The target is a CheY-like chemotaxis protein from Actinoplanes, possibly one domain of it. The starting design is an 82-residue minibinder. Every contact and verdict below is a structure model's estimate, not a laboratory measurement.

Target sequence: MAVLLIAEDDEDIAAVLTRVCRRAGVTVLRAPDGQAAFEMLEEQHPDALLTDLGMPRMDGWELIRKVRAHPEMSDMPVAILSGQITPGDPRAAELACAVLLKPCPNDRLVTAIQELLSHEHDQTCTG

Starting design: MEAEIKRLGENRYVAYIKDSEGRYYAVFRRVDPKTGGATARVYSARAENGKVVEVLEEVRKPALVEKYTLIGYYLVQEFPAQ

This is the structural model for those sequences.
Amino acid sequence: MAVLLIAEDDEDIAAVLTRVCRRAGVTVLRAPDGQAAFEMLEEQHPDALLTDLGMPRMDGWELIRKVRAHPEMSDMPVAILSGQITPGDPRAAELACAVLLKPCPNDRLVTAIQELLSHEHDQTCTG
Amino acid sequence: MEAEIKRLGENRYVAYIKDSEGRYYAVFRRVDPKTGGATARVYSARAENGKVVEVLEEVRKPALVEKYTLIGYYLVQEFPAQ
Repeated sequence: MAVLLIAEDDEDIAAVLTRVCRRAGVTVLRAPDGQAAFEMLEEQHPDALLTDLGMPRMDGWELIRKVRAHPEMSDMPVAILSGQITPGDPRAAELACAVLLKPCPNDRLVTAIQELLSHEHDQTCTG
Repeated sequence: MEAEIKRLGENRYVAYIKDSEGRYYAVFRRVDPKTGGATARVYSARAENGKVVEVLEEVRKPALVEKYTLIGYYLVQEFPAQ
């Protein structure tokens, strides 16, 4: 069973996202910030990352940059779920496999996670 | 977080939410069937024995309104209306 790491600093939002994402047939791990997420990526080797951008200590952009720079995780499937990303943001095109704008319909989120895990879209894509 | 969803009418729902800090909220949501557009109003709530029994003041803090509006949006799509 595939493992999805969700980086989200609000415990209540993380809980509801976990419920939705489980419909994709994944085990869900949660990290409360980018630093915790990076440590969990190194220690538990999840199959994909879903990250918000606005997080304490290490934001989602810094998290993704560290992942892409890491010799063993540089091709990690990454999706961004955010309400504060400008359409066409060049950082998202360079760094993320998918960009999902909040609010995102639940079925769209589930589909995006399934596509993320298939490796068929390990290049930059849009939601 | 714990939640209960109730249907109030066609395209109208309330989500009763107990957050991770033990506080209770009621999120009233209406969806316009023509546009798909939705409105939400967020209230604090009081519970007895884990069940909301009273809807209190409307929440005014923008960050809290945004948070519970978003949670309500996700929940309505996952829970069958009761």

The binder lays one long helix against the target. Near its start, Lys67 forms a salt bridge with the target's Asp10 and Asp12. In the middle, Leu70, Ile71, Tyr74 and Leu75 cover Ile13, Val16, Leu17 and Pro103, while Tyr73 and Gln77 reach the loop from Pro103 to Asn106. Further along, Glu78 pairs with the target's Arg23. Away from the helix, Met1 and Ser20 touch the target around Glu11 and Asp12, and the binder's Asp19 sits close to Asp12, negative beside negative.

## Mutant 1: position 12

Problem: How is the Arg12→Val mutant, edited in the binder's second strand, expected to fare against the target compared with the parent sequence?

Solution: It is predicted to fare better, and the edit is carried forward. Neither the old arginine nor the new valine keeps a steady contact with the target, so the interface does not explain the gain. Valine generally suits strands, so the benefit may come from within the binder.

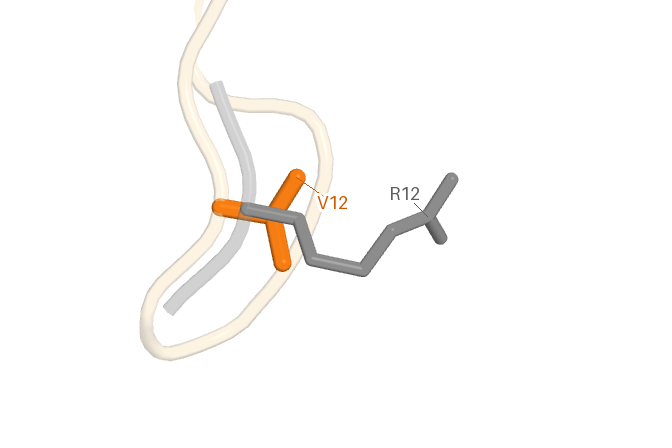
Close-up of Arg12→Val, with the old side chain gray and the new one orange; no target residue, which would be blue, is close enough to be drawn. These views use one predicted model apiece and draw its polar contacts as dashes; only those that persist from model to model count as bonds in the text.

## Mutant 2: positions 19, 20, 70 and 78

Problem: What is the predicted binding consequence of combining Asp19→Glu, Ser20→Lys, Leu70→Val and Glu78→Trp?

Solution: Decline, and a large one; the parent sequence stays. In the parent, Ser20 hydrogen-bonds to the target's Asp12, Leu70 covers Pro103, and Glu78 pairs with Arg23 and hydrogen-bonds to Asn106. The mutant has no reliable modelled position, so its new contacts cannot be read. Tryptophan carries no charge to offer Arg23, which may be part of the loss, but four edits came together and none can be singled out.

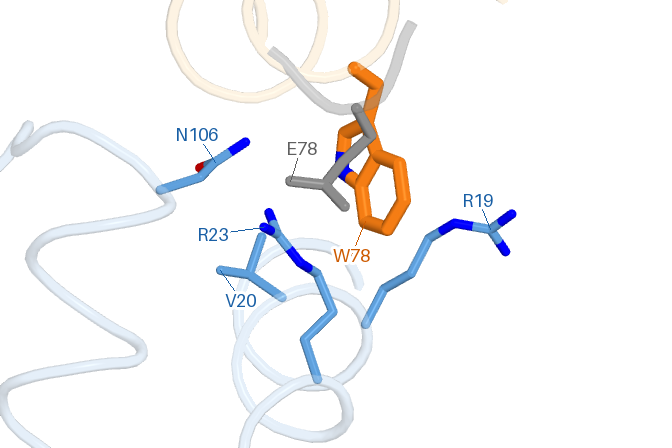
Close-up of Glu78→Trp, with the target's Arg19, Val20, Arg23 and Asn106.

## Mutant 3: positions 74 and 77

Problem: Does pairing Tyr74→Trp with Gln77→Asn, both on the binder's helix, make this a weaker binder of the target?

Solution: Yes, weaker by prediction, and the parent sequence stays. Trp74 keeps Tyr74's contacts with the target's Val16 and Leu17, and adds Leu81 and a hydrogen bond to the backbone of Cys104. Asn77 still touches Asn106 but loses Pro105 and both of glutamine's hydrogen bonds to Asn106, while the neighboring Tyr73 loses Cys104. Asparagine is shorter than glutamine, which may explain its reduced reach. The contacts do not show which edit costs more.

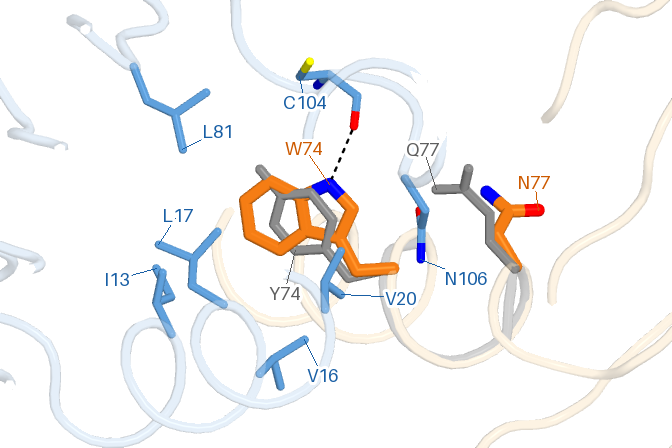
Close-up of Tyr74→Trp and Gln77→Asn, with the target's Ile13, Val16, Leu17, Val20, Leu81, Cys104 and Asn106.

## Mutant 4: position 19

Problem: How is the Asp19→Ser mutant, edited in the second strand, predicted to fare beside the parent sequence?

Solution: About equally, so the edit is not kept. Asp19 places a negative charge near the target's negative Asp12; Ser19 removes that charge and makes only slight contact with Asp12. Relief from repulsion might be expected to help, but the prediction barely moves, so the clash of charges probably costs little here.

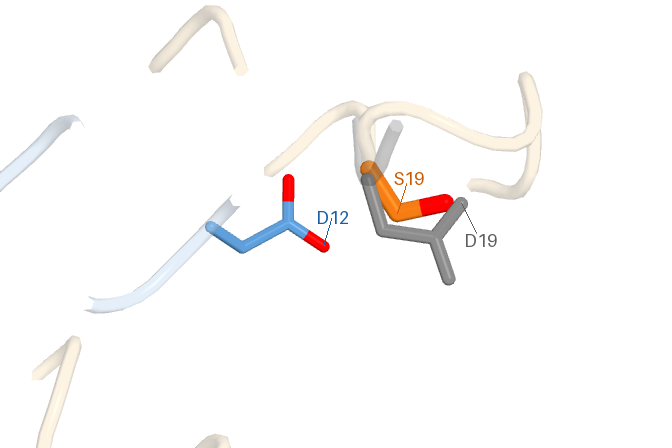
Close-up of Asp19→Ser, with the target's Asp12.

## Mutant 5: positions 74 and 77

Problem: What verdict describes the predicted effect on binding of Tyr74→Trp together with Gln77→Leu?

Solution: Decline, again large, and the parent sequence stays. Trp74 gains the target's Leu81 and a hydrogen bond to the backbone of Cys104, as it does beside Asn77. Leu77 keeps contact with Asn106 but loses Pro105 and, having no polar group, both hydrogen bonds. Tyr73 also loses Cys104. The extra tryptophan contacts do not rescue the pair, and the blame cannot be divided between the two edits.

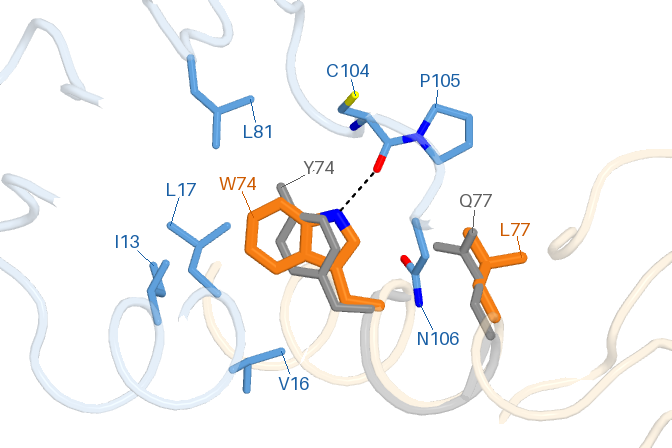
Close-up of Tyr74→Trp and Gln77→Leu, with the target's Ile13, Val16, Leu17, Leu81, Cys104, Pro105 and Asn106.

## Mutant 6: positions 1, 73, 75 and 77

Problem: Do Met1→Asn, Tyr73→Lys, Leu75→Asp and Gln77→His, taken together, make the binder weaker against the target?

Solution: Yes, far weaker by prediction; nothing is carried forward. The parent's Met1 touches the target's Asp12, Tyr73 covers Pro103, Cys104 and Pro105, Leu75 meets Val16, and Gln77 holds Asn106. The model cannot place the mutant dependably. Putting a charged aspartate where leucine meets greasy Val16 is a likely contributor, though the four edits are not separated.

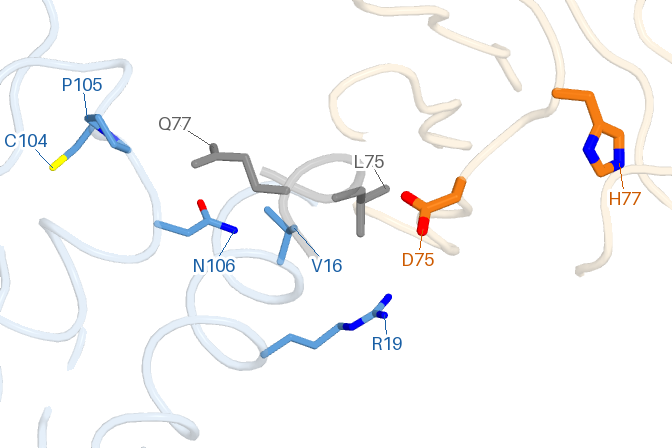
Close-up of Gln77→His and Leu75→Asp, laid onto the earlier design's pose, with the target's Val16, Arg19, Cys104, Pro105 and Asn106.

## Mutant 7: positions 1, 20, 73 and 74

Problem: How does the model expect a mutant with Met1→Arg, Ser20→Asn, Tyr73→Met and Tyr74→Thr to compare with the parent sequence?

Solution: It is predicted to fare far worse, and the parent sequence stays. Two helix tyrosines disappear at once: Tyr73, against the target's Pro103 to Pro105, and Tyr74, against Val16 and Leu17. Threonine is much smaller than tyrosine and probably covers less of that surface. With no dependable pose and four edits at once, the share of each stays unknown.

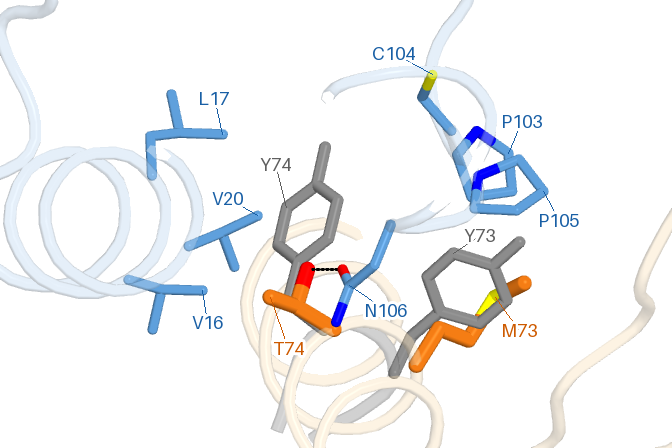
Close-up of Tyr74→Thr and Tyr73→Met, with the target's Val16, Leu17, Val20, Pro103, Cys104, Pro105 and Asn106.

## Mutant 8: position 78

Problem: Describe the predicted binding consequence of Glu78→Tyr, a lone edit on the helix.

Solution: Decline, and a large one, so the parent sequence stays. Tyr78 still touches the target's Val20 and Arg23, but the salt bridge to Arg23 and the hydrogen bond to Asn106 are gone. Because the edit stands alone, the loss belongs to it. The likeliest reason is the missing negative charge opposite a positive arginine.

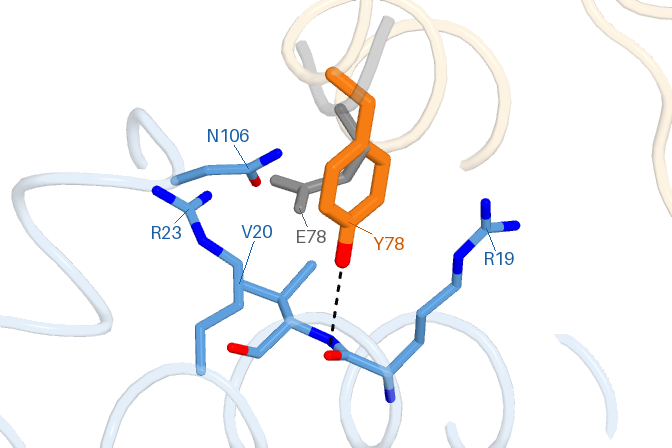
Close-up of Glu78→Tyr, with the target's Arg19, Val20, Arg23 and Asn106.

## Mutant 9: positions 3 and 67

Problem: Does the combination of Ala3→Val, in the first strand, and Lys67→His, on the helix, weaken the binder?

Solution: Yes, it is predicted to be far weaker, and the parent sequence stays. Ala3 makes only marginal contact with the target's Arg19, whereas Lys67 bridges Asp10 and Asp12 and also touches Ile13. Histidine is often uncharged near neutral pH, so it may answer those two acids poorly. The mutant's own contacts are too uncertain to read, and the edits are not tested apart.

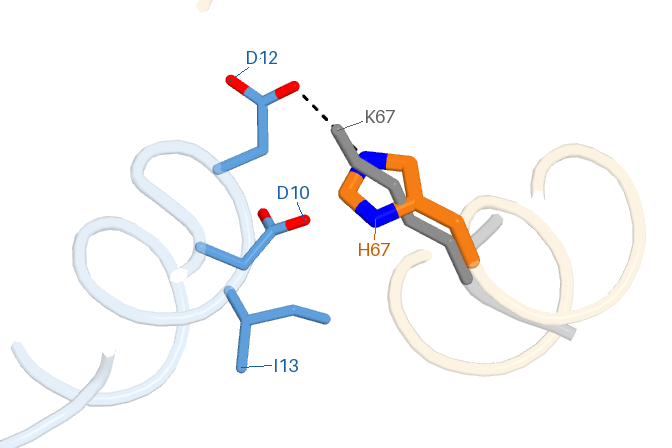
Close-up of Lys67→His, with the target's Asp10, Asp12 and Ile13.

## Mutant 10: positions 3, 20, 67 and 74

Problem: How is a mutant carrying Ala3→Glu, Ser20→Tyr, Lys67→His and Tyr74→Met predicted to fare against the parent sequence?

Solution: Far worse, so none of the edits is kept. The parent's Ser20 contacts with Glu11 and Asp12, its Lys67 salt bridges and its Tyr74 packing against Val16 and Leu17 are all put at risk together. Weaker positive charge at position 67 is again a plausible factor, but no trustworthy pose is available to confirm it or to separate the edits.

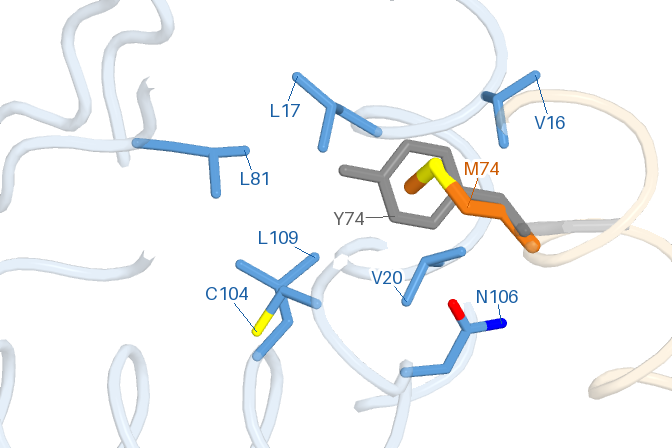
Close-up of Tyr74→Met, with the target's Val16, Leu17, Val20, Leu81, Cys104, Asn106 and Leu109.

## Mutant 11: position 77

Problem: What does the single edit Gln77→Ile do to predicted binding?

Solution: Decline, and it is large; the parent sequence stays. Gln77 touches the target's Pro105 and Asn106 and hydrogen-bonds to Asn106, including its backbone. The isoleucine mutant has no confident placement, so its replacement contacts are unknown. Isoleucine branches right beside the backbone, unlike glutamine, and that shape may fit poorly here.

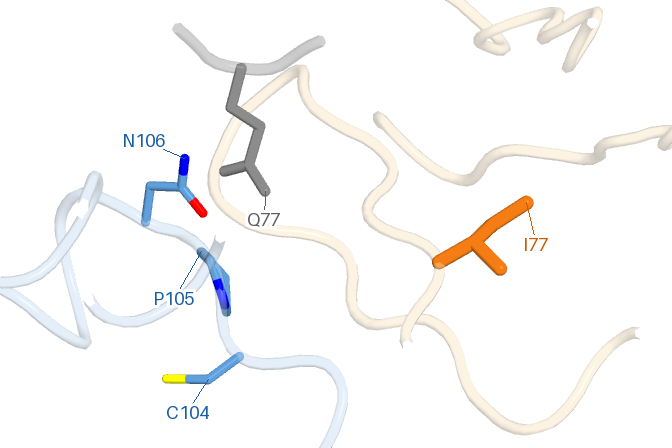
Close-up of Gln77→Ile, laid onto the earlier design's pose, with the target's Cys104, Pro105 and Asn106.

## Mutant 12: positions 11 and 80

Problem: Do Asn11→Gly, in a loop, and Pro80→Leu, near the helix's end, make this a weaker binder?

Solution: No, a stronger one by prediction, and both edits join the parent sequence. Neither position steadily touches the target before or after. Elsewhere, Tyr74 gains the target's Val20, and Glu78 gains a salt bridge with Arg19 while losing its hydrogen bond to Asn106. Proline fits awkwardly within helices, so leucine may let this one settle better, but the pair is not separated.

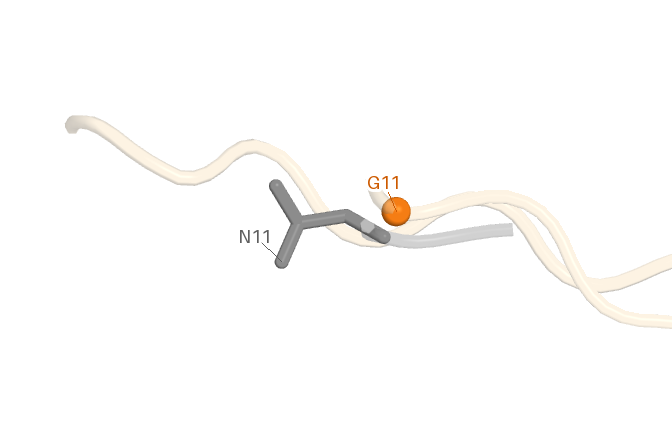
Close-up of Asn11→Gly; no target residue is close enough to be drawn.

## Mutant 13: positions 1, 19, 67 and 78

Problem: How is the new parent sequence expected to respond to Met1→Phe, Asp19→Glu, Lys67→Ala and Glu78→Arg?

Solution: It is predicted to fare far worse, and the parent sequence stays. Lys67 loses the charge that holds the target's Asp10 and Asp12, and Glu78→Arg sets positive against positive Arg19. Those charge changes probably hurt, though the mutant has no settled modelled pose and the four edits cannot be ranked.

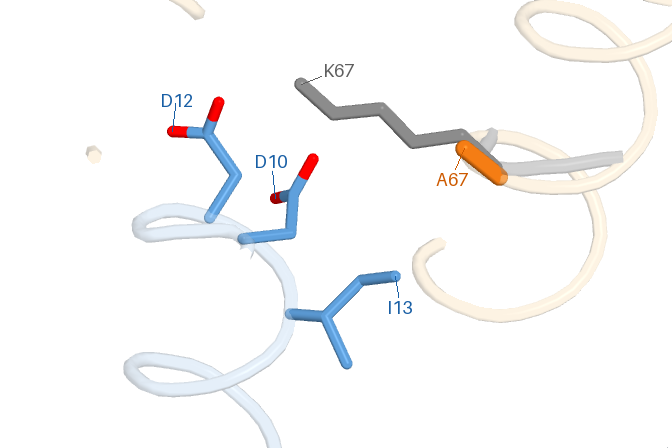
Close-up of Lys67→Ala, laid onto the earlier design's pose, with the target's Asp10, Asp12 and Ile13.

## Mutant 14: position 75

Problem: What verdict sums up the predicted consequence of Leu75→Ile, a lone edit on the helix?

Solution: Decline, and a large one, so the parent sequence stays. Leu75 sits firmly against the target's Val16; Ile75 only grazes it, and nearby Tyr74 loses Val20. Both side chains are greasy and equal in size, so the difference is probably one of shape.

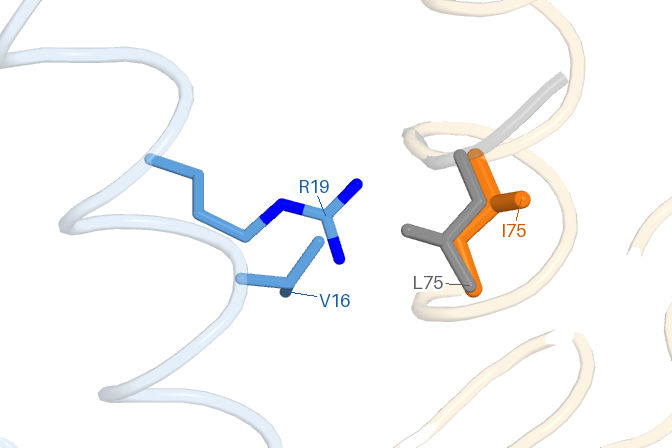
Close-up of Leu75→Ile, with the target's Val16 and Arg19.

## Mutant 15: positions 1 and 73

Problem: Does joining Met1→Tyr with Tyr73→Phe make the binder weaker?

Solution: Yes, far weaker by prediction, and the parent sequence stays. Yet Tyr1 gains contacts with the target's Ala15 and Val16 and a backbone hydrogen bond to Asp12, while Phe73 keeps all of Tyr73's contacts with Pro103, Cys104 and Pro105. The listed contacts do not explain the result, and neither edit can be blamed alone.

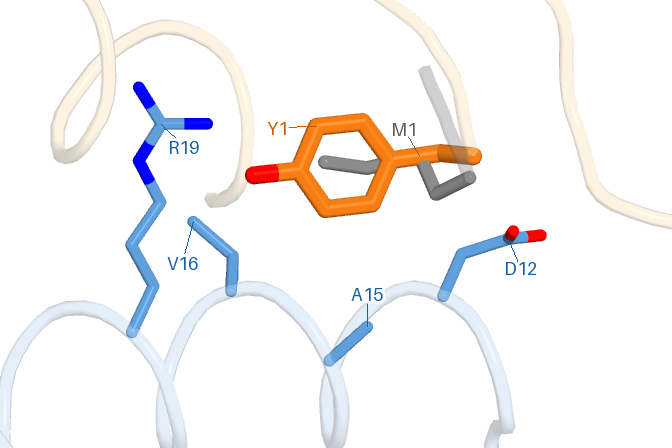
Close-up of Met1→Tyr, with the target's Asp12, Ala15, Val16 and Arg19.

## Mutant 16: positions 19, 24, 28 and 68

Problem: How is a mutant with Asp19→Ser, Tyr24→Trp, Phe28→Val and Tyr68→Phe predicted to compare with the parent sequence?

Solution: It is predicted to fare better, and all four edits are carried forward. Positions 24 and 28, in the third strand, have no steady target contact, and position 68 brushes Asp12 before and after. Ser19 removes the like charge near Asp12. Unedited Met1 gains Ala15 and Val16, and Ile71 gains Val16. The edits may act indirectly by resettling the binder, but none can claim the credit.

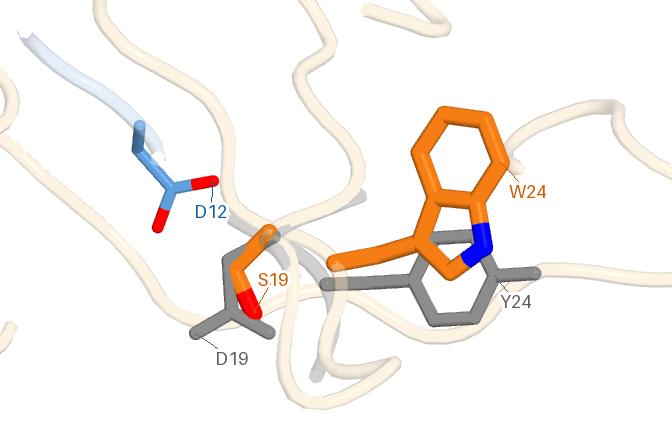
Close-up of Asp19→Ser and Tyr24→Trp, with the target's Asp12.

## Mutant 17: position 77

Problem: How does Gln77→Leu alone change predicted binding?

Solution: None, or nearly so, and the parent sequence stays. Leu77 keeps the target's Asn106 but loses Pro105 and both hydrogen bonds, so those bonds seem to add little in this background. Leucine's flexible, unbranched start resembles glutamine's, which may help it fit.

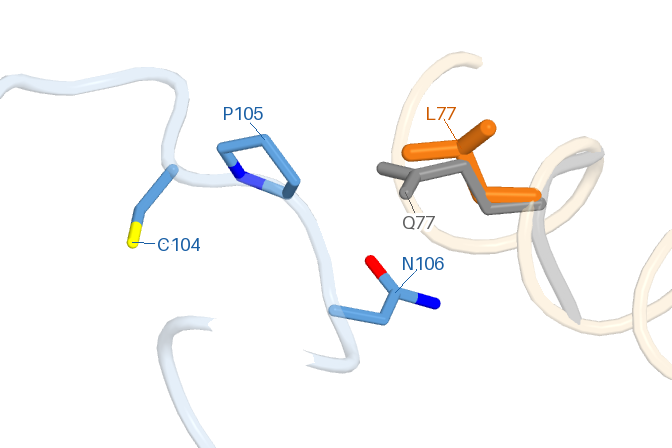
Close-up of Gln77→Leu, with the target's Cys104, Pro105 and Asn106.

## The overall best

The best design is the parent sequence from mutant 16. It combines Asn11→Gly, Arg12→Val, Asp19→Ser, Tyr24→Trp, Phe28→Val, Tyr68→Phe and Pro80→Leu, and is predicted to bind far better than the start.

Final design: MEAEIKRLGEGVYVAYIKSSEGRWYAVVRRVDPKTGGATARVYSARAENGKVVEVLEEVRKPALVEKFTLIGYYLVQEFLAQ

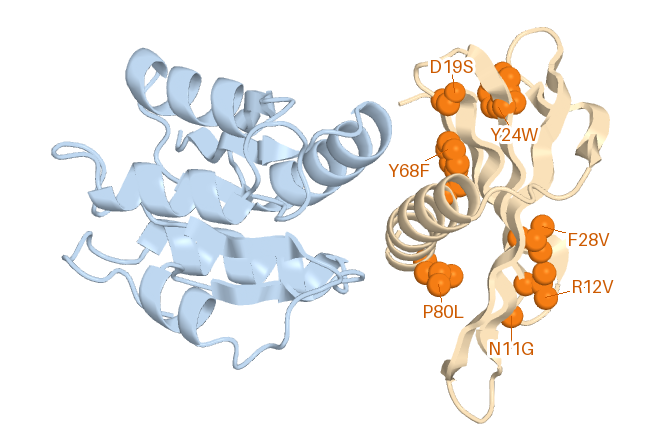
The whole final complex, with the target pale blue, the binder pale orange, and the side chains that differ from the start shown as orange spheres.

## What this target wants from a binder

The predictions favor a helix whose charges match the target at both ends and whose middle is greasy and aromatic. Position 78 wants a negative side chain facing Arg19 or Arg23; tyrosine alone costs a great deal. Position 67 appears to want lysine opposite Asp10 and Asp12, though its replacements were only tried in company. Position 75 wants leucine against Val16, and even isoleucine is predicted to fail.

Tyrosines at 73 and 74 and leucine at 70 look worth keeping, as do Met1 and Ser20, but every change there came with others, so the evidence is softer. Position 77 accepts glutamine or, in the final background, leucine, but not isoleucine in the earlier one. At position 19, serine is as good as aspartate when tested alone.

The predictions also favor looking beyond the contacts: each improvement came from edits at positions with little or no steady hold on the target. What they advise against is removing the helix's matching charges, reshaping its greasy center, or assuming that more contacts mean better binding.